The target is a DUF2493 domain-containing protein.

Target sequence: MKLIVAGGRDFVNTQVMITVLMDLVEKGKIDPNPELVCGMARGADMLAYSLWANNKMPIHNFPANWDKYGKSAGYRRNQEMGEFADAAVCFWDGKSKGTKHMIDIMNRLNKPVYVVRY

Starting nanobody (VHH), numbered sequentially along the chain: QLQLVESGGGLVQAGGSLRLSCTASGFTSAMGWFRQGPGKEREFVASIFSRRGRTYYADSVKGRFTISRDNAKNTLYLQMNSLKSEDTAVYYCAALHPDEDEPNIILVYWGKGTRVTVSS

All structures and binding effects here are computed predictions, and experiments might show something different.

## Variant 1: L96D

The starting nanobody is the first template. Its Leu96, in CDR3, rests against Thr19, Val20 and Asp23 on a target helix. The mutation L96D appears highly detrimental to predicted binding. No reliable pose emerges, and Leu96 stays. Aspartate probably gives up nonpolar packing while bringing a negative charge close to the target's Asp23.

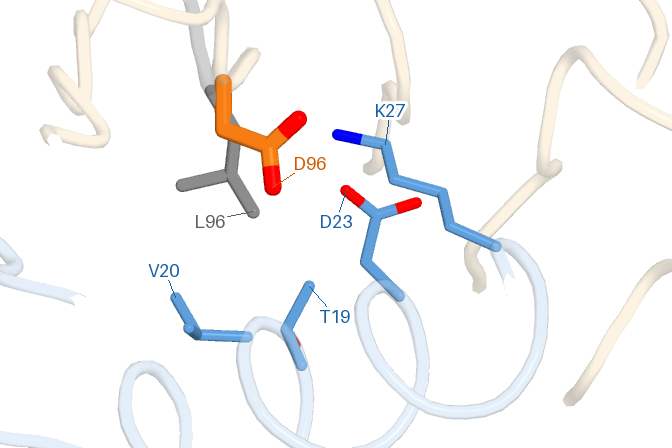
L96D beside target Thr19, Val20, Asp23 and Lys27, with the old side chain gray, the new one orange and target residues blue. Throughout, dashed lines are the polar contacts of just the one model drawn; the description keeps to bonds found in a majority of the models.

## Variant 2: I106L

I106L alters a CDR3 isoleucine that packs against target Leu24 and Val116, while its backbone hydrogen bonds to that of Val115 and Arg117 on a target strand. The binder with I106L is predicted to underperform the template, and its placement is uncertain. Leucine is about as hydrophobic, so side-chain shape likely matters here, between helix and strand. Ile106 is kept.

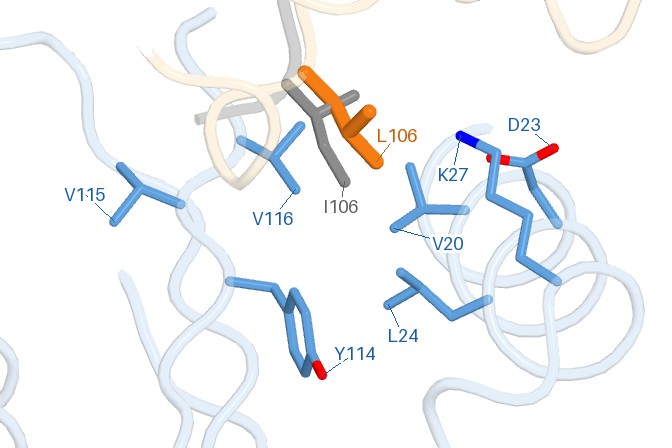
I106L among target Val20, Asp23, Leu24, Lys27, Tyr114, Val115 and Val116.

## Variant 3: R54Y

R54Y replaces a CDR2 arginine that only grazes target Glu26. In silico, the mutation should lower affinity for the target, so it is dropped. The complex is too uncertain to show new contacts. Arginine may offer a longer-range attraction to the acidic helix that neutral tyrosine cannot.

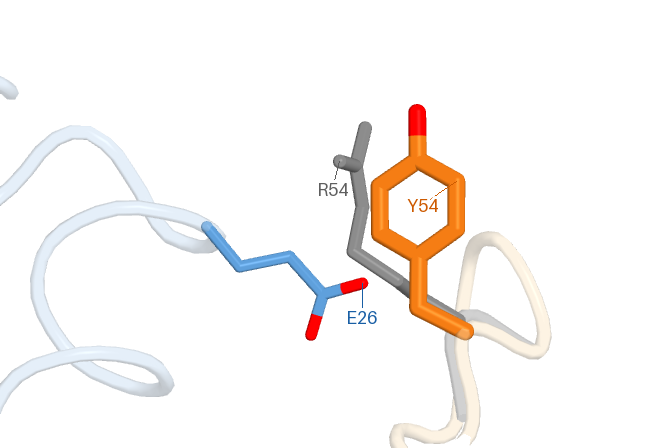
R54Y with target Glu26.

## Variant 4: I106V

I106V shortens the binder side chain that lies against target Leu24 and Val116. Scoring against the target places its predicted binding below the template's, with no dependable pose. Valine keeps the β-branching that suits a strand but has less reach. Together with the leucine result, this suggests that the site prefers both the size and the branching of isoleucine, which remains.

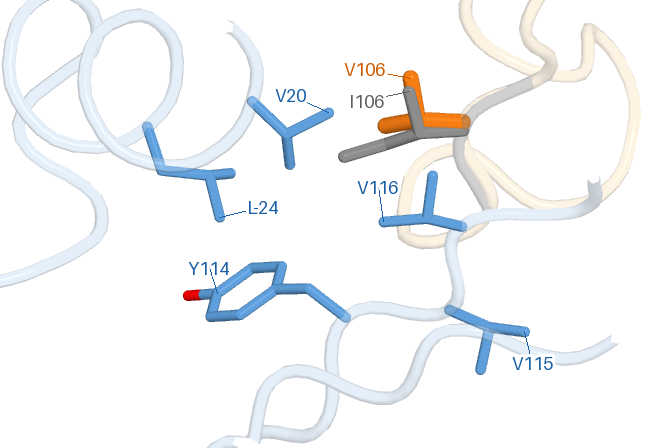
I106V near target Val20, Leu24, Tyr114, Val115 and Val116.

## Variant 5: A30N

Binder Ala30, in CDR1, makes only slight contact with target Thr19 and Asp23. A30N appears detrimental to binding in the model and is set aside. The asparagine cannot be placed with confidence. A larger, polar group may be hard to fit this close to the helix without a well-positioned hydrogen-bond partner.

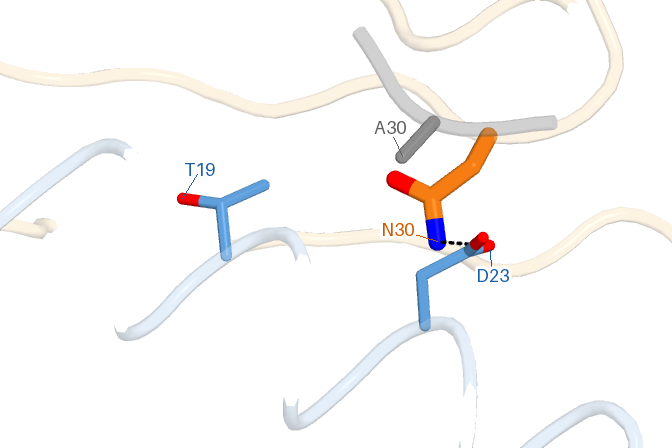
A30N next to target Thr19 and Asp23.

## Variant 6: A30H

A30H puts an imidazole ring in place of the same methyl group beside target Thr19 and Asp23. The binder with A30H is expected to underperform the template by a wide margin. Its binding geometry is unresolved, but crowding by the rigid ring is a plausible cause. The template keeps alanine.

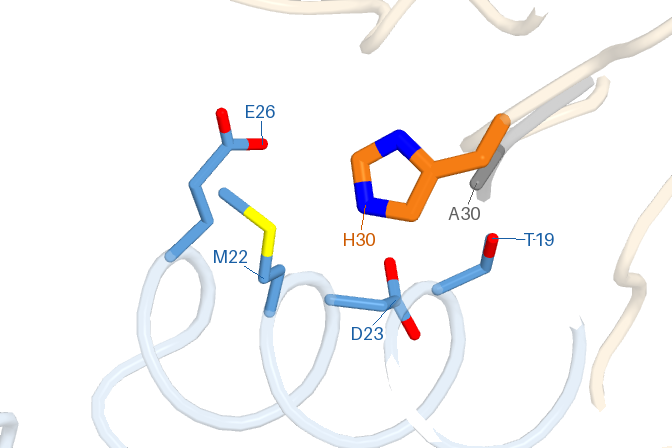
A30H with target Thr19, Met22, Asp23 and Glu26.

## Variant 7: A30K

A30K introduces a long, positively charged side chain where alanine skims target Thr19 and Asp23. In silico, this should sharply lower affinity, and the mutation is not kept. No trustworthy pose results, despite the possibility of pairing with Asp23. Asparagine, histidine and lysine differ in chemistry but are all larger than alanine, which points to limited room.

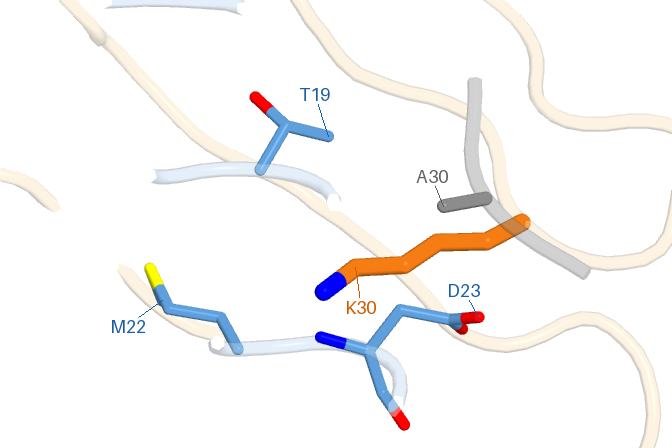
A30K alongside target Thr19, Met22 and Asp23.

## Variant 8: F49W, S50F, V108L

F49W and S50F enlarge neighbouring CDR2 residues: Phe49 covers target Thr19, Met22, Asp23 and Glu26, while Ser50 just reaches Glu26. V108L changes a CDR3 residue whose backbone pairs with target Arg117. Scoring places the combination below the template in predicted binding, and none of it is retained. The model settles on no clear pose. Extra aromatic bulk may crowd the helix, although the individual effects cannot be separated.

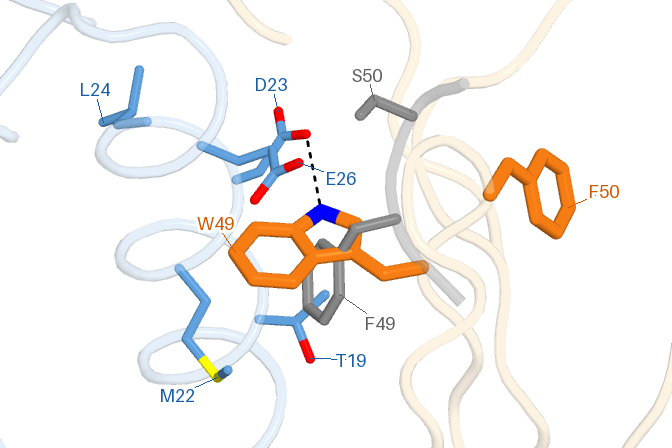
F49W and S50F with target Thr19, Met22, Asp23, Leu24 and Glu26.

## Variant 9: F49Y, S50F, I105M

F49Y adds a hydroxyl to the binder ring lying on the helix, S50F again enlarges the serine near target Glu26, and I105M replaces a CDR3 residue in marginal contact with target Val115 and Arg117. Together they appear detrimental to modelled binding, so the template stands. No reliable contacts can be read. S50F is shared with the previous variant and is therefore a suspect, but neither variant isolates it.

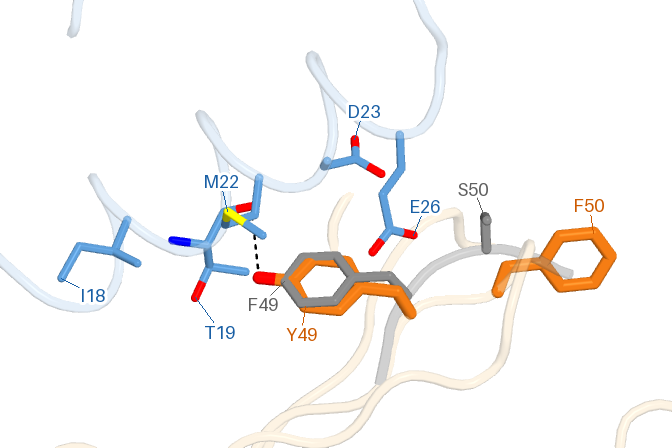
F49Y and S50F with target Ile18, Thr19, Met22, Asp23 and Glu26.

## Variant 10: R52K, N104L, I105V

N104L changes a binder residue that packs against target Tyr114 and shares a backbone hydrogen bond with Val115. R52K and I105V alter residues at the fringe, the first near target Glu26 and the second near Val115 and Arg117. The binder with all three is predicted to fall far short of the template and is discarded. Its pose is indeterminate. Losing asparagine could disturb the way CDR3 meets the target strand, though the other mutations may contribute.

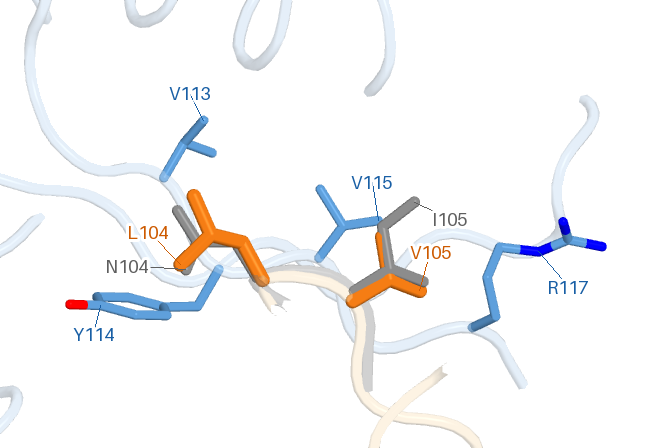
N104L and I105V beside target Val113, Tyr114, Val115 and Arg117.

## Variant 11: S29A, L96D, I105V

S29A removes the hydroxyl from a CDR1 serine that hydrogen bonds to target Asp23. It comes with L96D, at the contact with target Thr19, Val20 and Asp23, and I105V, beside the strand. In silico, the set should greatly lower affinity, and it is not carried forward. There is no credible pose. L96D alone has a large predicted cost and could account for this one, so little can be inferred about its companions.

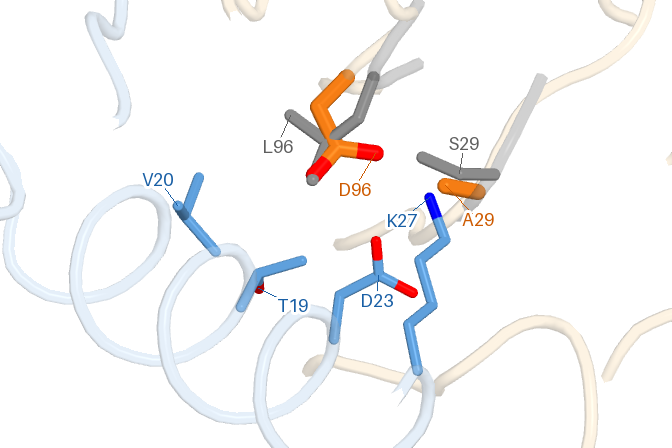
L96D and S29A near target Thr19, Val20, Asp23 and Lys27.

## Variant 12: V108W

V108W places a large indole on a binder residue that engages target Arg117 backbone to backbone. Scoring puts its predicted binding about level with the template's. Trp108 preserves that hydrogen bond and adds packing against target Val16 and Thr19. The cost of accommodating the ring may offset the added contact. The template retains Val108.

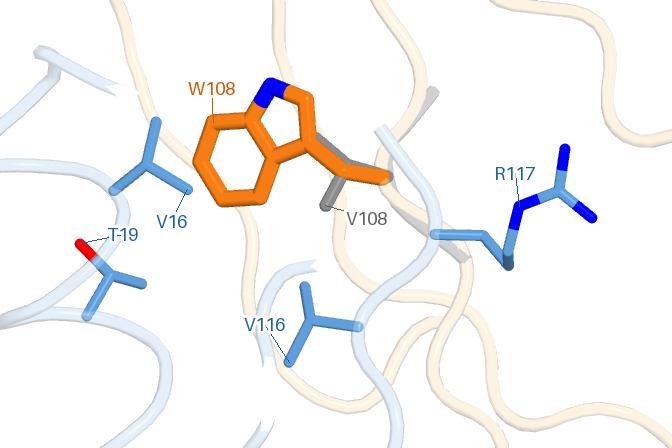
V108W with target Val16, Thr19, Val116 and Arg117.

## Variant 13: S29G

S29G removes the side chain of the binder serine that hydrogen bonds to target Asp23. The mutation appears strongly beneficial to predicted binding, and this variant becomes the template.

Gly29 only brushes target Asp23 and Lys27, while binder Arg51 gains a backbone hydrogen bond to Glu26. Glycine's conformational freedom may let CDR1 and the adjacent CDR2 settle better against the helix, outweighing the lost serine bond in this background.

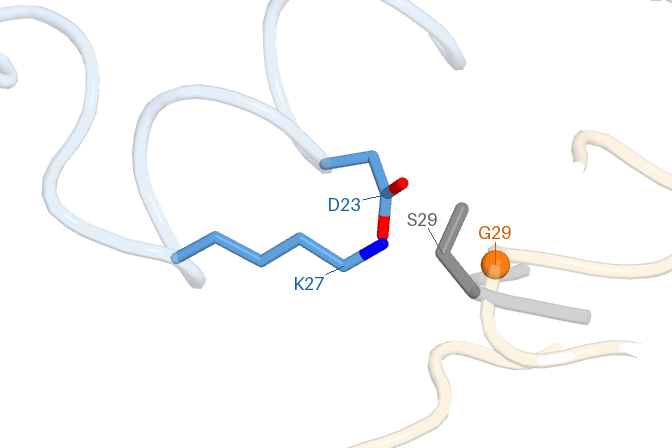
S29G beside target Asp23 and Lys27.

## Variant 14: L107I

Binder Leu107 lies against target Arg117, and L107I moves its branch point closer to the backbone. The binder with L107I roughly matches the template in computed affinity. Ile107 hardly contacts Arg117. At target Glu26, binder Phe49 gains packing while Arg52 loses a backbone hydrogen bond. These shifts may balance out, and Leu107 stays.

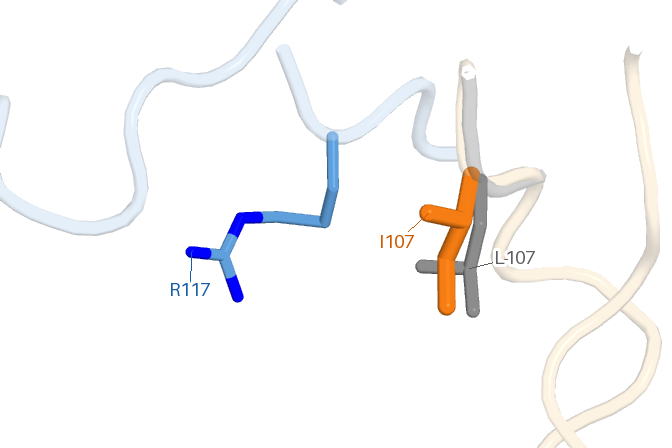
L107I next to target Arg117.

## Variant 15: R52S

In the current template, binder Arg52 makes a backbone hydrogen bond to target Glu26. R52S exchanges its long, charged side chain for a short hydroxyl-bearing one. In silico, the mutation should raise affinity for the target, and it joins S29G in the template.

Ser52 hydrogen bonds to Glu26, and binder Phe49 gains packing against the same residue. Binder Arg51 gives up its bond and packing there and leans on target Lys27. A compact hydrogen-bond donor seems to suit this glutamate better than a flexible positive charge at position 52.

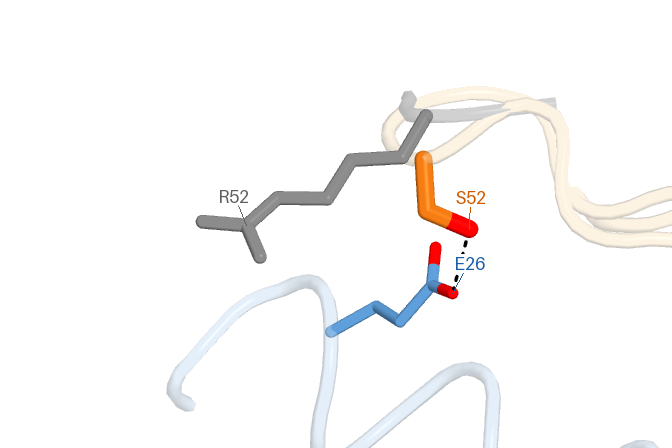
R52S with target Glu26.

## Variant 16: S52V

S52V replaces the serine now bonded to target Glu26 with a branched, nonpolar residue. Scoring places the variant far below the template in predicted binding. Val52 scarcely meets Glu26, and a new salt bridge from binder Arg54 to that glutamate does not make up the difference. The likely cause is the loss of a hydroxyl partner for the carboxylate. Ser52 is kept.

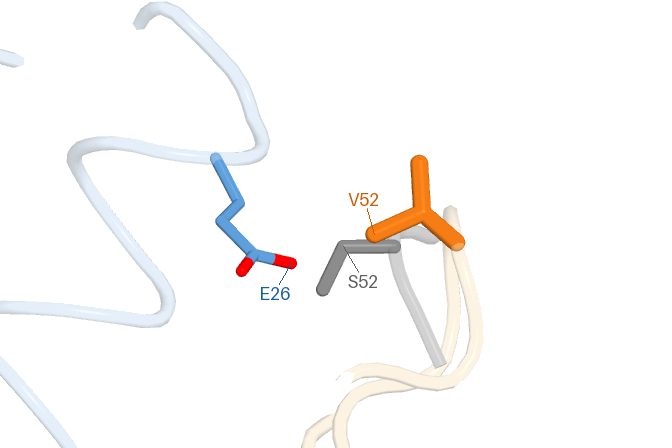
S52V beside target Glu26.

## Variant 17: V108W

V108W is now made on the template carrying Gly29 and Ser52, where Val108 has only faint contact with target Val16, Val116 and Arg117. Here it appears severely detrimental to modelled binding and is dropped.

Trp108 again packs against target Val16 and Thr19, but without the backbone bond to Arg117. Binder Phe34 shifts from target Gln15 to Val16, Tyr56 leaves Met22, and Ser47 gains a hydrogen bond to Thr19. Binder Arg51 trades its Lys27 packing for a backbone bond to Glu26. The ring may push the nanobody out of the seating this template favors, which would explain why the same mutation is neutral in the starting background.

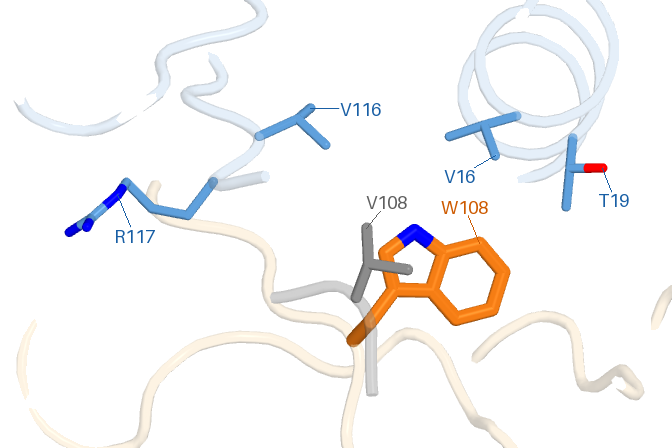
V108W among target Val16, Thr19, Val116 and Arg117.

## Variant 18: F49L

F49L substitutes a smaller aliphatic side chain for the binder ring spanning target Thr19, Met22, Asp23 and Glu26. The binder with F49L is predicted to perform about as well as the template, which is unchanged.

Leu49 reaches the same target residues, suggesting that aromaticity is dispensable. Binder Thr28 gains a backbone hydrogen bond to target Lys27, Ser47 bonds to Thr19, and Phe34 moves from Gln15 to Val16. Possibly offsetting the gains, binder Tyr56 and Leu96 lose their packing against Met22 and Thr19, respectively.

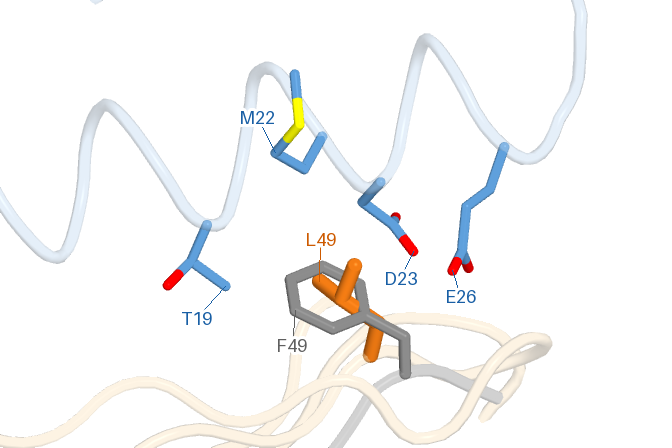
F49L with target Thr19, Met22, Asp23 and Glu26.

## Variant 19: G29S, F49L, L107T

G29S restores serine where glycine lightly contacts target Asp23 and Lys27. F49L again replaces the ring on the helix, and L107T puts a small polar residue in place of the leucine against target Arg117. In silico, the combination should raise affinity, and it becomes the template.

Ser29 regains its hydrogen bond to Asp23, and Leu49 packs against Met22, Asp23 and Glu26. Thr107 maintains contact with Arg117, to which binder Val108 recovers its backbone bond. Binder Ala30 and Leu96 lose packing against Asp23, as does Tyr56 against Met22.

Threonine's preference for extended backbones may help the strand pairing, but no variant isolates L107T. Because F49L alone is neutral and glycine outranks serine at position 29 in the starting background, the mutations may depend on one another.

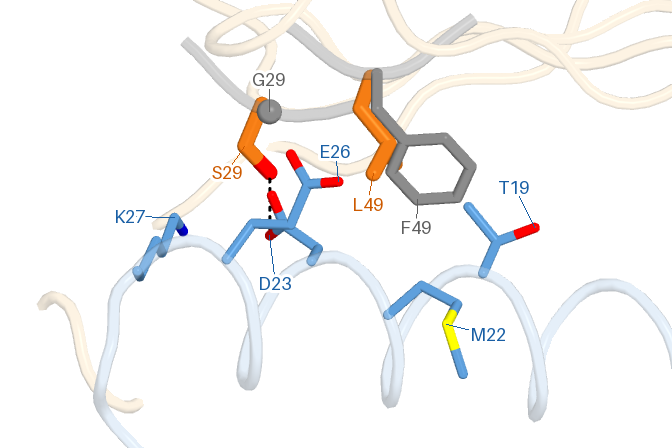
F49L and G29S near target Thr19, Met22, Asp23, Glu26 and Lys27.

## Best design and target preferences

Variant 19 is the best overall, with predicted binding far better than that of the starting nanobody and a confidently modelled interface. It differs from the start by F49L, R52S and L107T.

Final sequence: QLQLVESGGGLVQAGGSLRLSCTASGFTSAMGWFRQGPGKEREFVASILSRSGRTYYADSVKGRFTISRDNAKNTLYLQMNSLKSEDTAVYYCAALHPDEDEPNIITVYWGKGTRVTVSS

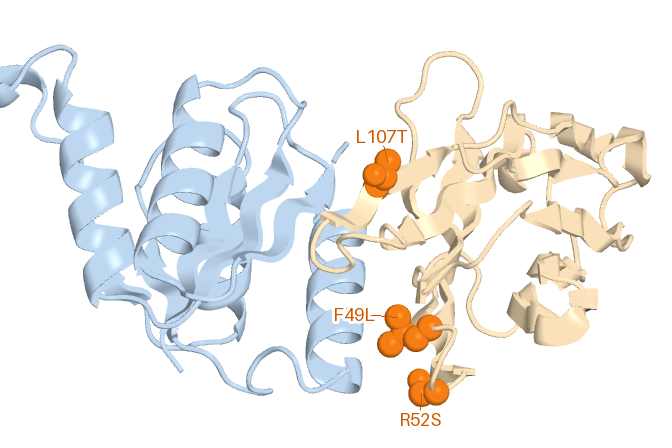
The whole final complex, with the target pale blue, the binder pale orange and the side chains changed by F49L, R52S and L107T as orange spheres.

The predictions favor a binder that pairs with the target strand while covering the neighbouring helix. Along the strand, binder Asn104, Ile106 and Val108 make backbone hydrogen bonds to target Val115 and Arg117, and Asn104 also packs against Tyr114. Isoleucine is preferred over leucine or valine at 106. Position 107 is more permissive, with leucine and isoleucine comparable and threonine present in the best design.

On the helix, the predictions favor medium-sized hydrophobic residues: binder Leu96 against target Thr19 and Val20, and leucine or phenylalanine at 49 against Met22, Asp23 and Glu26. Framework Phe34 and Phe44 cover target Gln15. Small residues suit the helix's acidic groups, with serine at binder position 52 bonding to Glu26, alanine at 30, and glycine or serine at 29 near Asp23, depending on the background.

The predictions disfavor aspartate at binder position 96, larger side chains at 30, valine at 52 and tyrosine at 54. Added aromatic bulk at 49 and 50 also looks unfavorable, though that evidence comes only from combined mutations. Tryptophan at 108 adds contacts yet ranges from neutral to very costly for predicted binding, so a mutation tolerated on one template needs checking again on the next.